An arginine, the middle one of three in a row, sits on a helix in the target, a DUF2635 domain-containing protein from Stenotrophomonas. The binder is an antibody Fv. Nothing here was measured experimentally: both structures and binding effects are computational predictions.

Target sequence: MNTAFLVPRKGLTVLQPRSAKNPTPVPLPAEGATVPLTSYWRRRLAVGDVVHSPPPKAAKTTITDKTGE

Starting antibody: VH: EVQLVESGGGLVQPGGSLRLSCATSGYTFSTHTLHWMRQAPGKGLEWVAGIIPKDGYISHNQRFMDRFTISVDKSTSTAYMQMNSLRAEDTAVYYCAREPKPGRSPGGDNNGVWGQGTLVTVSS VL: DIQMTQSPSSLSASVGDRVTITCRASQDISQQLNWYQQKPGKAPKLLIYYADSLQSGVPSRFSGSGSGTDYTLTISSLQPEDFATYYCQQDYDDVLTFGQGTKVEIK

Modelled complex:
Amino acid sequence: MNTAFLVPRKGLTVLQPRSAKNPTPVPLPAEGATVPLTSYWRRRLAVGDVVHSPPPKAAKTTITDKTGE
Amino acid sequence: EVQLVESGGGLVQPGGSLRLSCATSGYTFSTHTLHWMRQAPGKGLEWVAGIIPKDGYISHNQRFMDRFTISVDKSTSTAYMQMNSLRAEDTAVYYCAREPKPGRSPGGDNNGVWGQGTLVTVSS
Amino acid sequence: DIQMTQSPSSLSASVGDRVTITCRASQDISQQLNWYQQKPGKAPKLLIYYADSLQSGVPSRFSGSGSGTDYTLTISSLQPEDFATYYCQQDYDDVLTFGQGTKVEIK
């Protein structure tokens, strides 16, 4: 799964997907994070709730032993 | 008040065509994904297709993608579904629905909203 | 496609009962799970989105829970107006799928 570094559009709280390991809702940080480009994130991106941004520092993709969720 | 209103349903013979409309109001059309759903009499809900109005991305239920085409007109805040080669099994109430959004501010425009539906009857 | 299996298919209950409906997904759907209520002759109404977020205007006796593959809708004290069919639906994937529905009847 491809990844992207996304930030929330200013003034929005955009929750990250939750799972059995991470059941507590955690917002996407205002400074952004690298996320897998799942259907969830593509829909958030397509409606403009998140946007692409250069990371504040380089974020490693999950290519070595991980592909998105 | 957010509203979605379907129209264009009716009686059609097998092999015929219909175009359904979903007029939206009360929100900015491009901010939410729209879906078409259907429900045959006495049956459960079935997803037909979805469209993201902002960029025109479409997802389809493979069962329908060769006969049903969806689109939007952003200038009129309206979604459409063109249904071709209709069969008796396509008899259903067809709904349009706005997808809910998680994580927006409390009291924000997060709600999923459905129209009241339009009946399509395919009968000889 | 992600299969959604609801349980039970139907139930009968009395006013005031606690009612629990379950929904199992064929894979982890990261709590991208919606619950709908549908009364005869009416459009479905969204109750719960994102597994446990209550849509505004929905009575607080409705609640959602779960994670991973297993999700639950609870009605803490069934009221006469809660006679309906309830559906779960995932929006984790581009291809949306519904459970088969659970019909709730009052005795």

H: and L: mark the antibody's heavy and light chains, each numbered sequentially, and unprefixed residues belong to the target. Each mutant is built on and compared with the incumbent, the best design so far.

What does L:Q31V + L:Y50D + L:D93Y, one mutation in each light-chain CDR, do to the starting antibody?

Prediction: Binding is expected to weaken. Neither antibody settles into a reliable pose, so contacts cannot explain the difference. The starting design remains the incumbent.

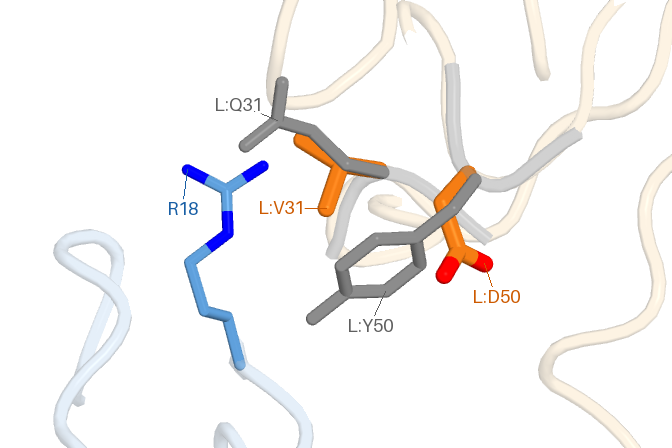
L:Y50D and L:Q31V near Arg18, with the old binder overlaid on the new pose, old side chains gray, new ones orange and target residues blue. Here and below, any dashes link polar atoms that lie close in one sampled model; the text counts only contacts that most of the models share.

How does L:D52L, in CDR-L2, fare?

Prediction: This mutation is predicted to boost binding. Where the aspartate version has no dependable placement, L:Leu52 rests against Pro25. A nonpolar side chain plausibly suits the proline ring better than a carboxylate does. The mutant becomes the incumbent.

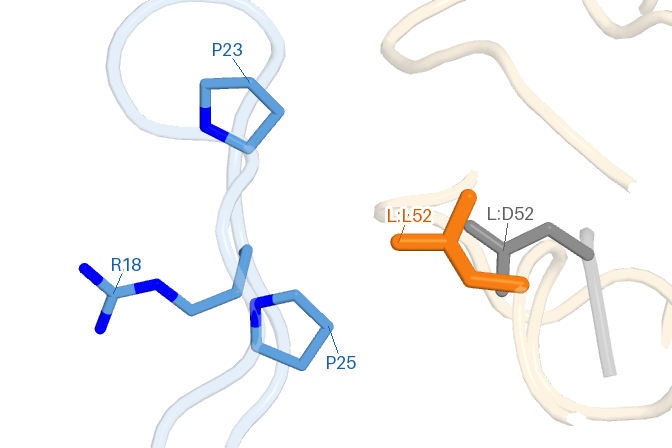
L:D52L with Arg18, Pro23 and Pro25.

What follows from H:T31Y + H:K101L + L:Y50R, in CDR-H1, CDR-H3 and CDR-L2?

Prediction: Predicted affinity is lower, and the pose becomes uncertain. In the incumbent, H:Thr31 grazes Val47, and H:Lys101 forms a salt bridge with Asp49 while lying near the like-charged Arg9. L:Tyr50 contacts Leu15, Gln16 and Tyr40 and hydrogen-bonds to the Gln16 backbone. Trading that ring for a positive charge beside an arginine-rich site may hurt, but the three effects cannot be separated.

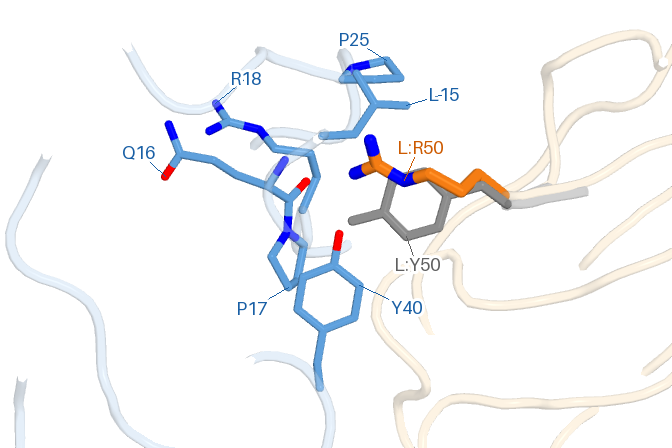
L:Y50R overlaid on the earlier pose, with Leu15, Gln16, Arg18 and Tyr40.

What about H:T31S + L:D28N + L:D93E, in CDR-H1, CDR-L1 and CDR-L3?

Prediction: Predicted binding is sharply reduced, with no trustworthy pose. The original residues make only glancing contacts: H:Thr31 with Val47, L:Asp28 with Ala20, and L:Asp93 with Ser39 and Arg43. These do not explain so large a loss from such conservative mutations.

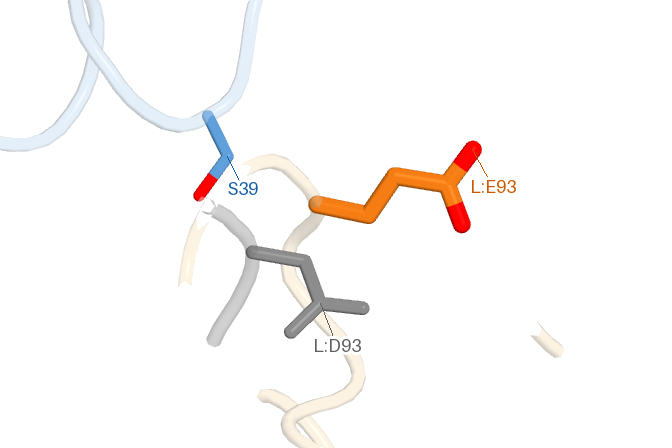
L:D93E with Ser39.

How does the CDR-H3 mutation H:E99M affect binding?

Prediction: It is expected to reduce affinity greatly. H:Glu99 forms salt bridges with Arg43 and Arg44 on the target helix, and the methionine mutant cannot be placed with confidence. Methionine is similar in length but neutral, which suggests that the negative charge anchors the antibody here.

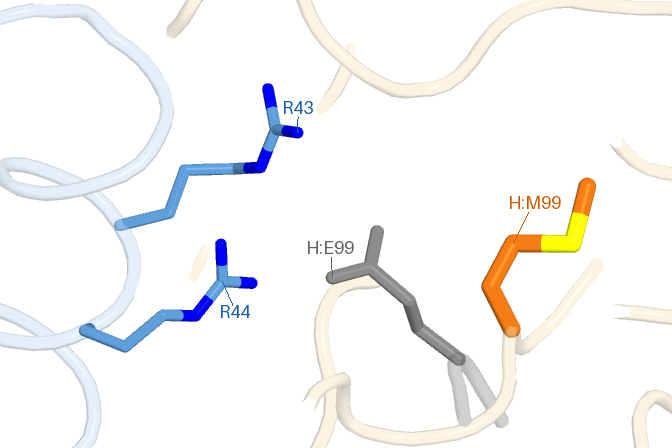
H:E99M with Arg43 and Arg44.

What happens with H:S30T + L:S30I + L:Q31R, in the first CDR of each chain?

Prediction: The combination is predicted to diminish binding and leaves the pose unresolved. Beforehand, H:Ser30 brushes Val47, L:Ser30 lies against Pro17, and L:Gln31 hydrogen-bonds to the Pro23 backbone. An arginine near the target's Arg18 could be repelled, though no mutant tests this alone.

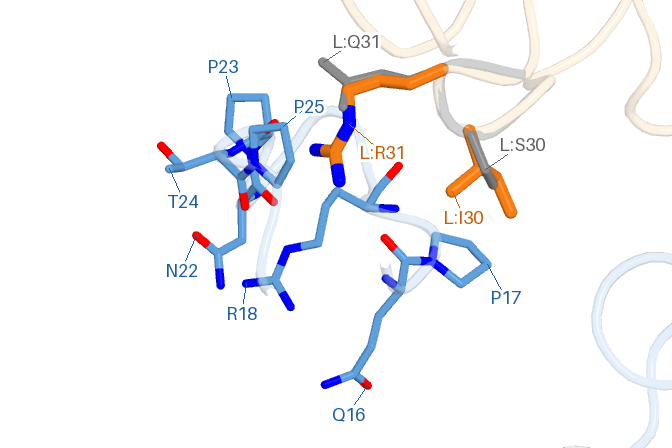
L:Q31R and L:S30I overlaid on the earlier pose, with Pro17, Arg18 and Pro23.

What is the effect of lengthening a CDR-L3 side chain with L:D91E?

Prediction: Predicted binding is essentially unchanged. Both L:Asp91 and L:Glu91 hydrogen-bond to Arg43 through their own backbone, which probably explains why an extra methylene matters little. The incumbent stays.

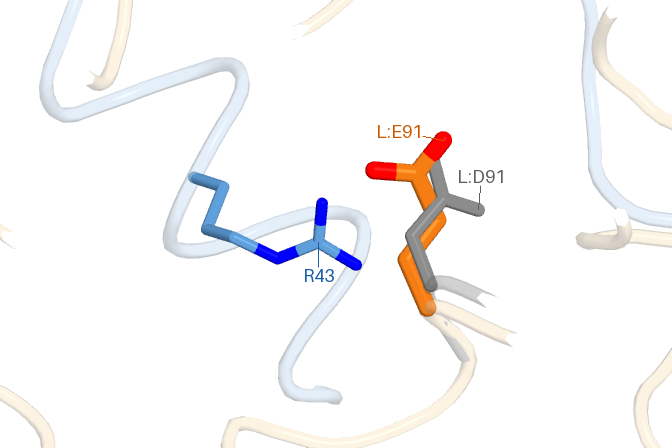
L:D91E with Arg43.

How does L:S30Y, which puts a ring into CDR-L1, compare?

Prediction: Affinity is expected to stay about level. L:Ser30 contacts Pro17, whereas L:Tyr30 lies against Arg18 and Ser19. Elsewhere, H:Pro102 gains contact with Leu15, and H:Lys101 is no longer close to Arg9. The rearrangement seems to bring no net benefit, and the serine is retained.

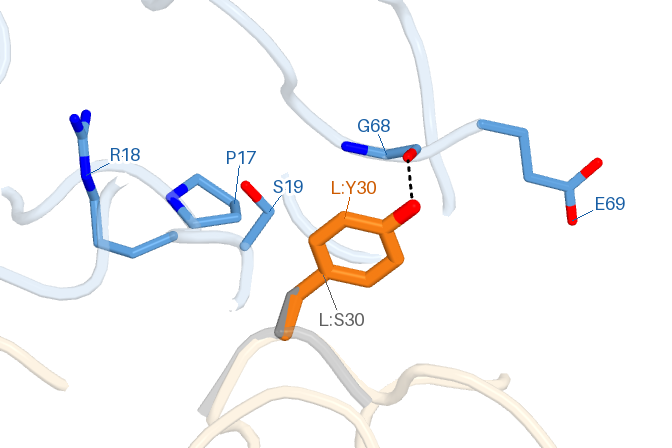
L:S30Y with Pro17, Arg18 and Ser19.

What does exchanging isomers in CDR-H2, through H:I52L, do?

Prediction: Predicted affinity falls. H:Ile52 sits against Ala46 on the helix, while the leucine mutant lacks a reliable pose. The two side chains are similarly hydrophobic, so the fit may depend on isoleucine's branching close to the backbone.

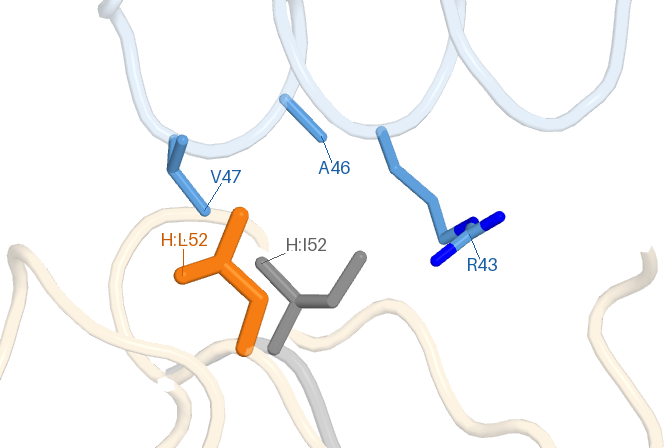
H:I52L overlaid on the earlier pose, with Arg43, Ala46 and Val47.

What comes of H:T33W, in CDR-H1?

Prediction: The mutation is expected to reduce affinity. H:Thr33 only skims Val47, and with tryptophan the complex has no well-defined arrangement. The large, rigid indole may be too much for the space beside the helix.

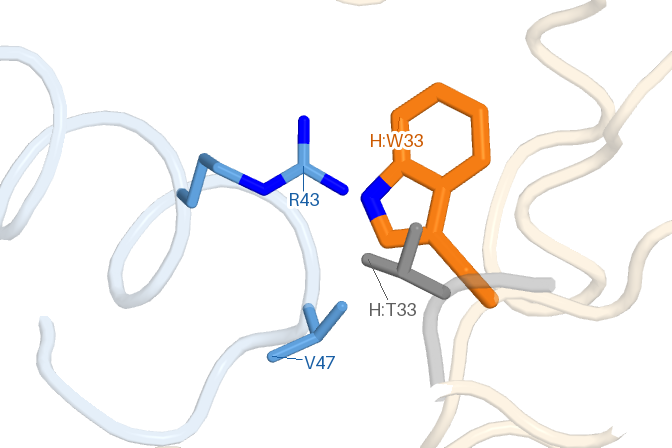
H:T33W with Arg43 and Val47.

How does H:E99Q + H:P106D + L:D93Y, spanning CDR-H3 and CDR-L3, perform?

Prediction: Predicted binding is greatly reduced, and the placement is unreliable. In the incumbent, H:Pro106 lightly touches Gly11, L:Asp93 grazes Ser39 and Arg43, and H:Glu99 pairs with Arg43 and Arg44. Glutamine keeps the shape of glutamate without its charge. That makes it the likeliest cause given H:E99M, although the other mutations may contribute.

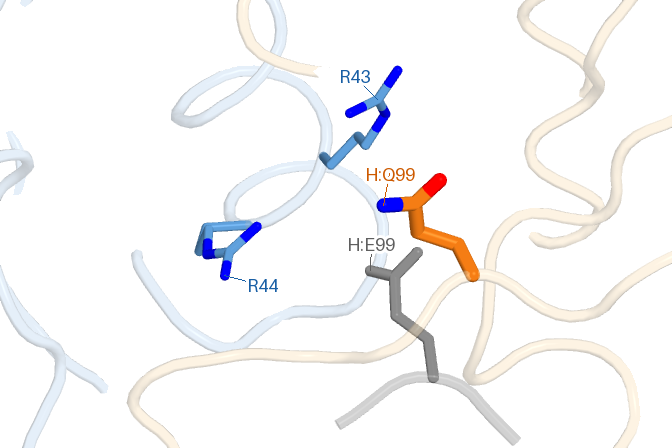
H:E99Q with Arg43 and Arg44.

What about H:T33L, another side chain at that CDR-H1 position?

Prediction: Predicted affinity is higher. The threonine's faint contact with Val47 gives way to H:Leu33 nestling against both Val47 and Arg43. Leucine appears to fill nonpolar space that threonine leaves open, without tryptophan's bulk. L:Asp93 gains a backbone hydrogen bond to Arg43, and H:Lys101 no longer sits near Arg9, while H:Lys54 loses its packing with Val47 and L:Leu52 with Pro25. This mutant is the new incumbent.

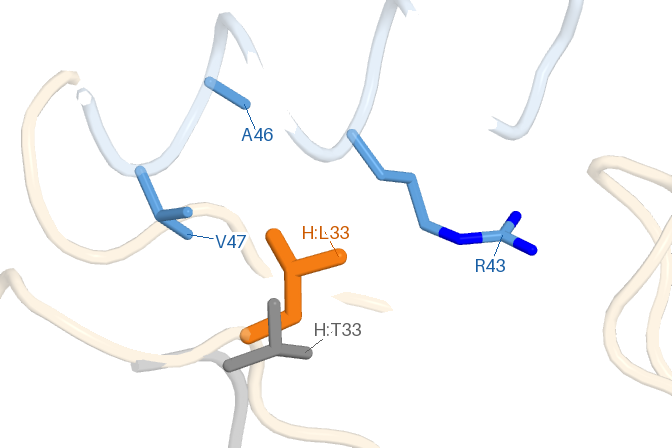
H:T33L with Arg43, Ala46 and Val47.

What results from H:T31M + H:K54L + H:K101V, one mutation in each heavy-chain CDR?

Prediction: Together they are predicted to boost binding greatly, and all three are carried forward. H:Thr31 grazes Val47, while H:Met31 also reaches Arg9 and Asp49. H:Lys54 brushes Ala46 and Gly48, while H:Leu54 skims the stretch from Leu45 to Gly48. H:Val101 gives up the lysine's salt bridge with Asp49 for light contacts with Arg44, Val47 and Asp49.

The pose also shifts. H:Pro102 gains a backbone hydrogen bond to Arg44, H:Gly103 bonds backbone to backbone with Leu15, and H:Arg104 comes to rest against Asp49. Packing is lost between H:Leu33 and Arg43, and between Tyr40 and both H:Pro102 and L:Gln32. Removing two positive charges near an arginine-rich helix may help CDR-H3 settle, but no single mutation can take the credit.

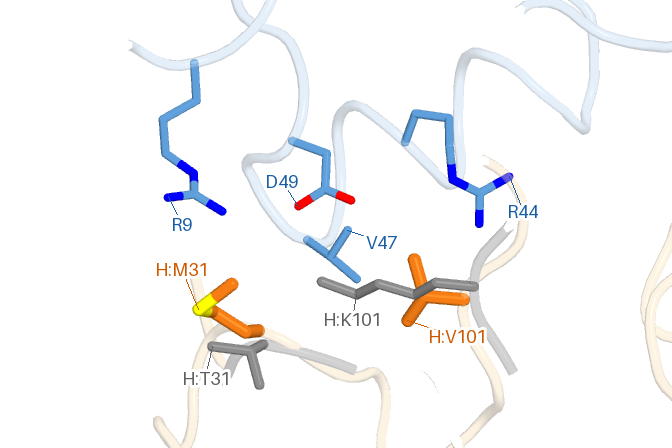
H:K101V and H:T31M with Arg9, Arg44, Val47 and Asp49.

How does the new incumbent respond to H:R104Y, in CDR-H3?

Prediction: Predicted affinity is far lower. H:Arg104 lies against Asp49 and forms a salt bridge with it, whereas the tyrosine mutant has no convincing pose. With H:Lys101 gone, this arginine probably supplies the positive partner for Asp49, a role a neutral ring cannot fill.

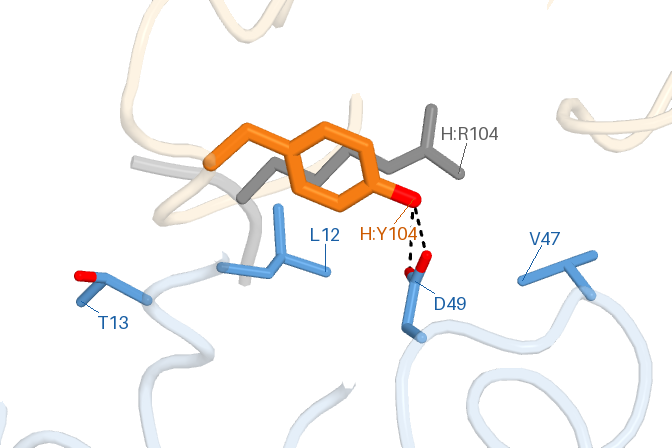
H:R104Y with Leu12, Thr13, Val47 and Asp49.

What does L:Y50L, in CDR-L2, do?

Prediction: It is predicted to diminish binding severely. L:Tyr50 packs against Arg18 and Tyr40 and makes two hydrogen bonds with Arg18, one from its own backbone and one to the arginine's backbone. L:Leu50 keeps only a faint contact with Tyr40.

Elsewhere, the H:Pro102 bond to Arg44, the L:Gln32 bond to Ser39 and the packing of H:Arg104 against Asp49 disappear. New contacts of H:Leu33 with Arg43, H:Arg104 with Leu12 and L:Gln31 with Arg18 evidently do not compensate. The ring and its hydroxyl seem to hold the wider interface in place.

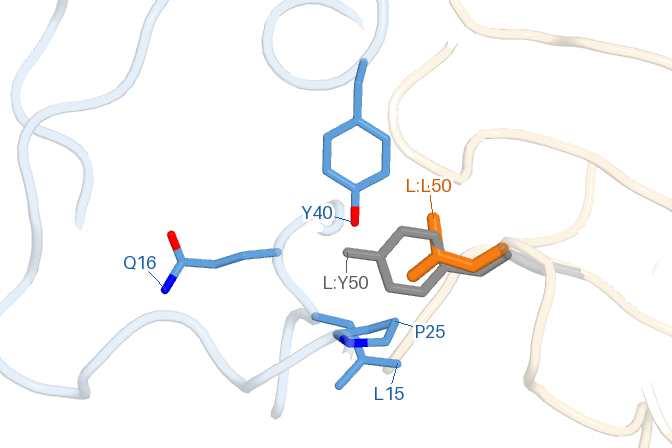
L:Y50L with Leu15, Gln16, Pro25 and Tyr40, the old binder overlaid on the new pose.

The best design overall carries H:T31M + H:T33L + H:K54L + H:K101V + L:D52L. Its predicted binding is greatly improved over the start, and its interface is modelled with confidence.

Final antibody: VH: EVQLVESGGGLVQPGGSLRLSCATSGYTFSMHLLHWMRQAPGKGLEWVAGIIPLDGYISHNQRFMDRFTISVDKSTSTAYMQMNSLRAEDTAVYYCAREPVPGRSPGGDNNGVWGQGTLVTVSS VL: DIQMTQSPSSLSASVGDRVTITCRASQDISQQLNWYQQKPGKAPKLLIYYALSLQSGVPSRFSGSGSGTDYTLTISSLQPEDFATYYCQQDYDDVLTFGQGTKVEIK

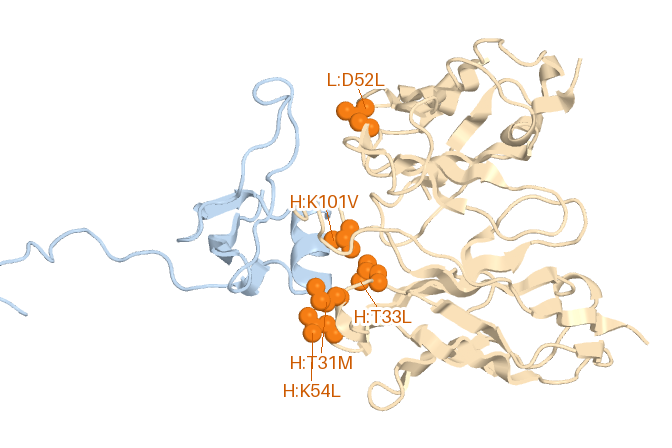
The whole final complex, with the target pale blue, the binder pale orange and side chains that differ from the start as orange spheres.

For this target, the predictions favor two complementary charges in CDR-H3: an acid at H:Glu99 for Arg43 and a base at H:Arg104 for Asp49. Between them, the backbones of H:Pro102 and H:Gly103 bond to Arg44 and Leu15. The helix end at Ala46 and Val47 suits medium aliphatic side chains, namely H:Leu33 and H:Ile52. H:Met31, H:Leu54 and H:Val101 are favored as a set.

On the light chain, the predictions favor an aromatic, hydrogen-bonding L:Tyr50 against Arg18 and Tyr40, with nonpolar L:Leu52 now also against Arg18. Polar L:Gln31 and L:Ser53 bond to that arginine, L:Gln32 engages Ser39 and Tyr40, and the backbone from L:Asp91 to L:Asp93 holds Ser39 and Arg43. L:Ser30 and L:Asp91 each tolerate the one substitution tested there alone.

The predictions argue against neutralizing H:Glu99 or H:Arg104, replacing L:Tyr50, putting tryptophan in place of H:Leu33, or assuming that leucine can stand in for H:Ile52.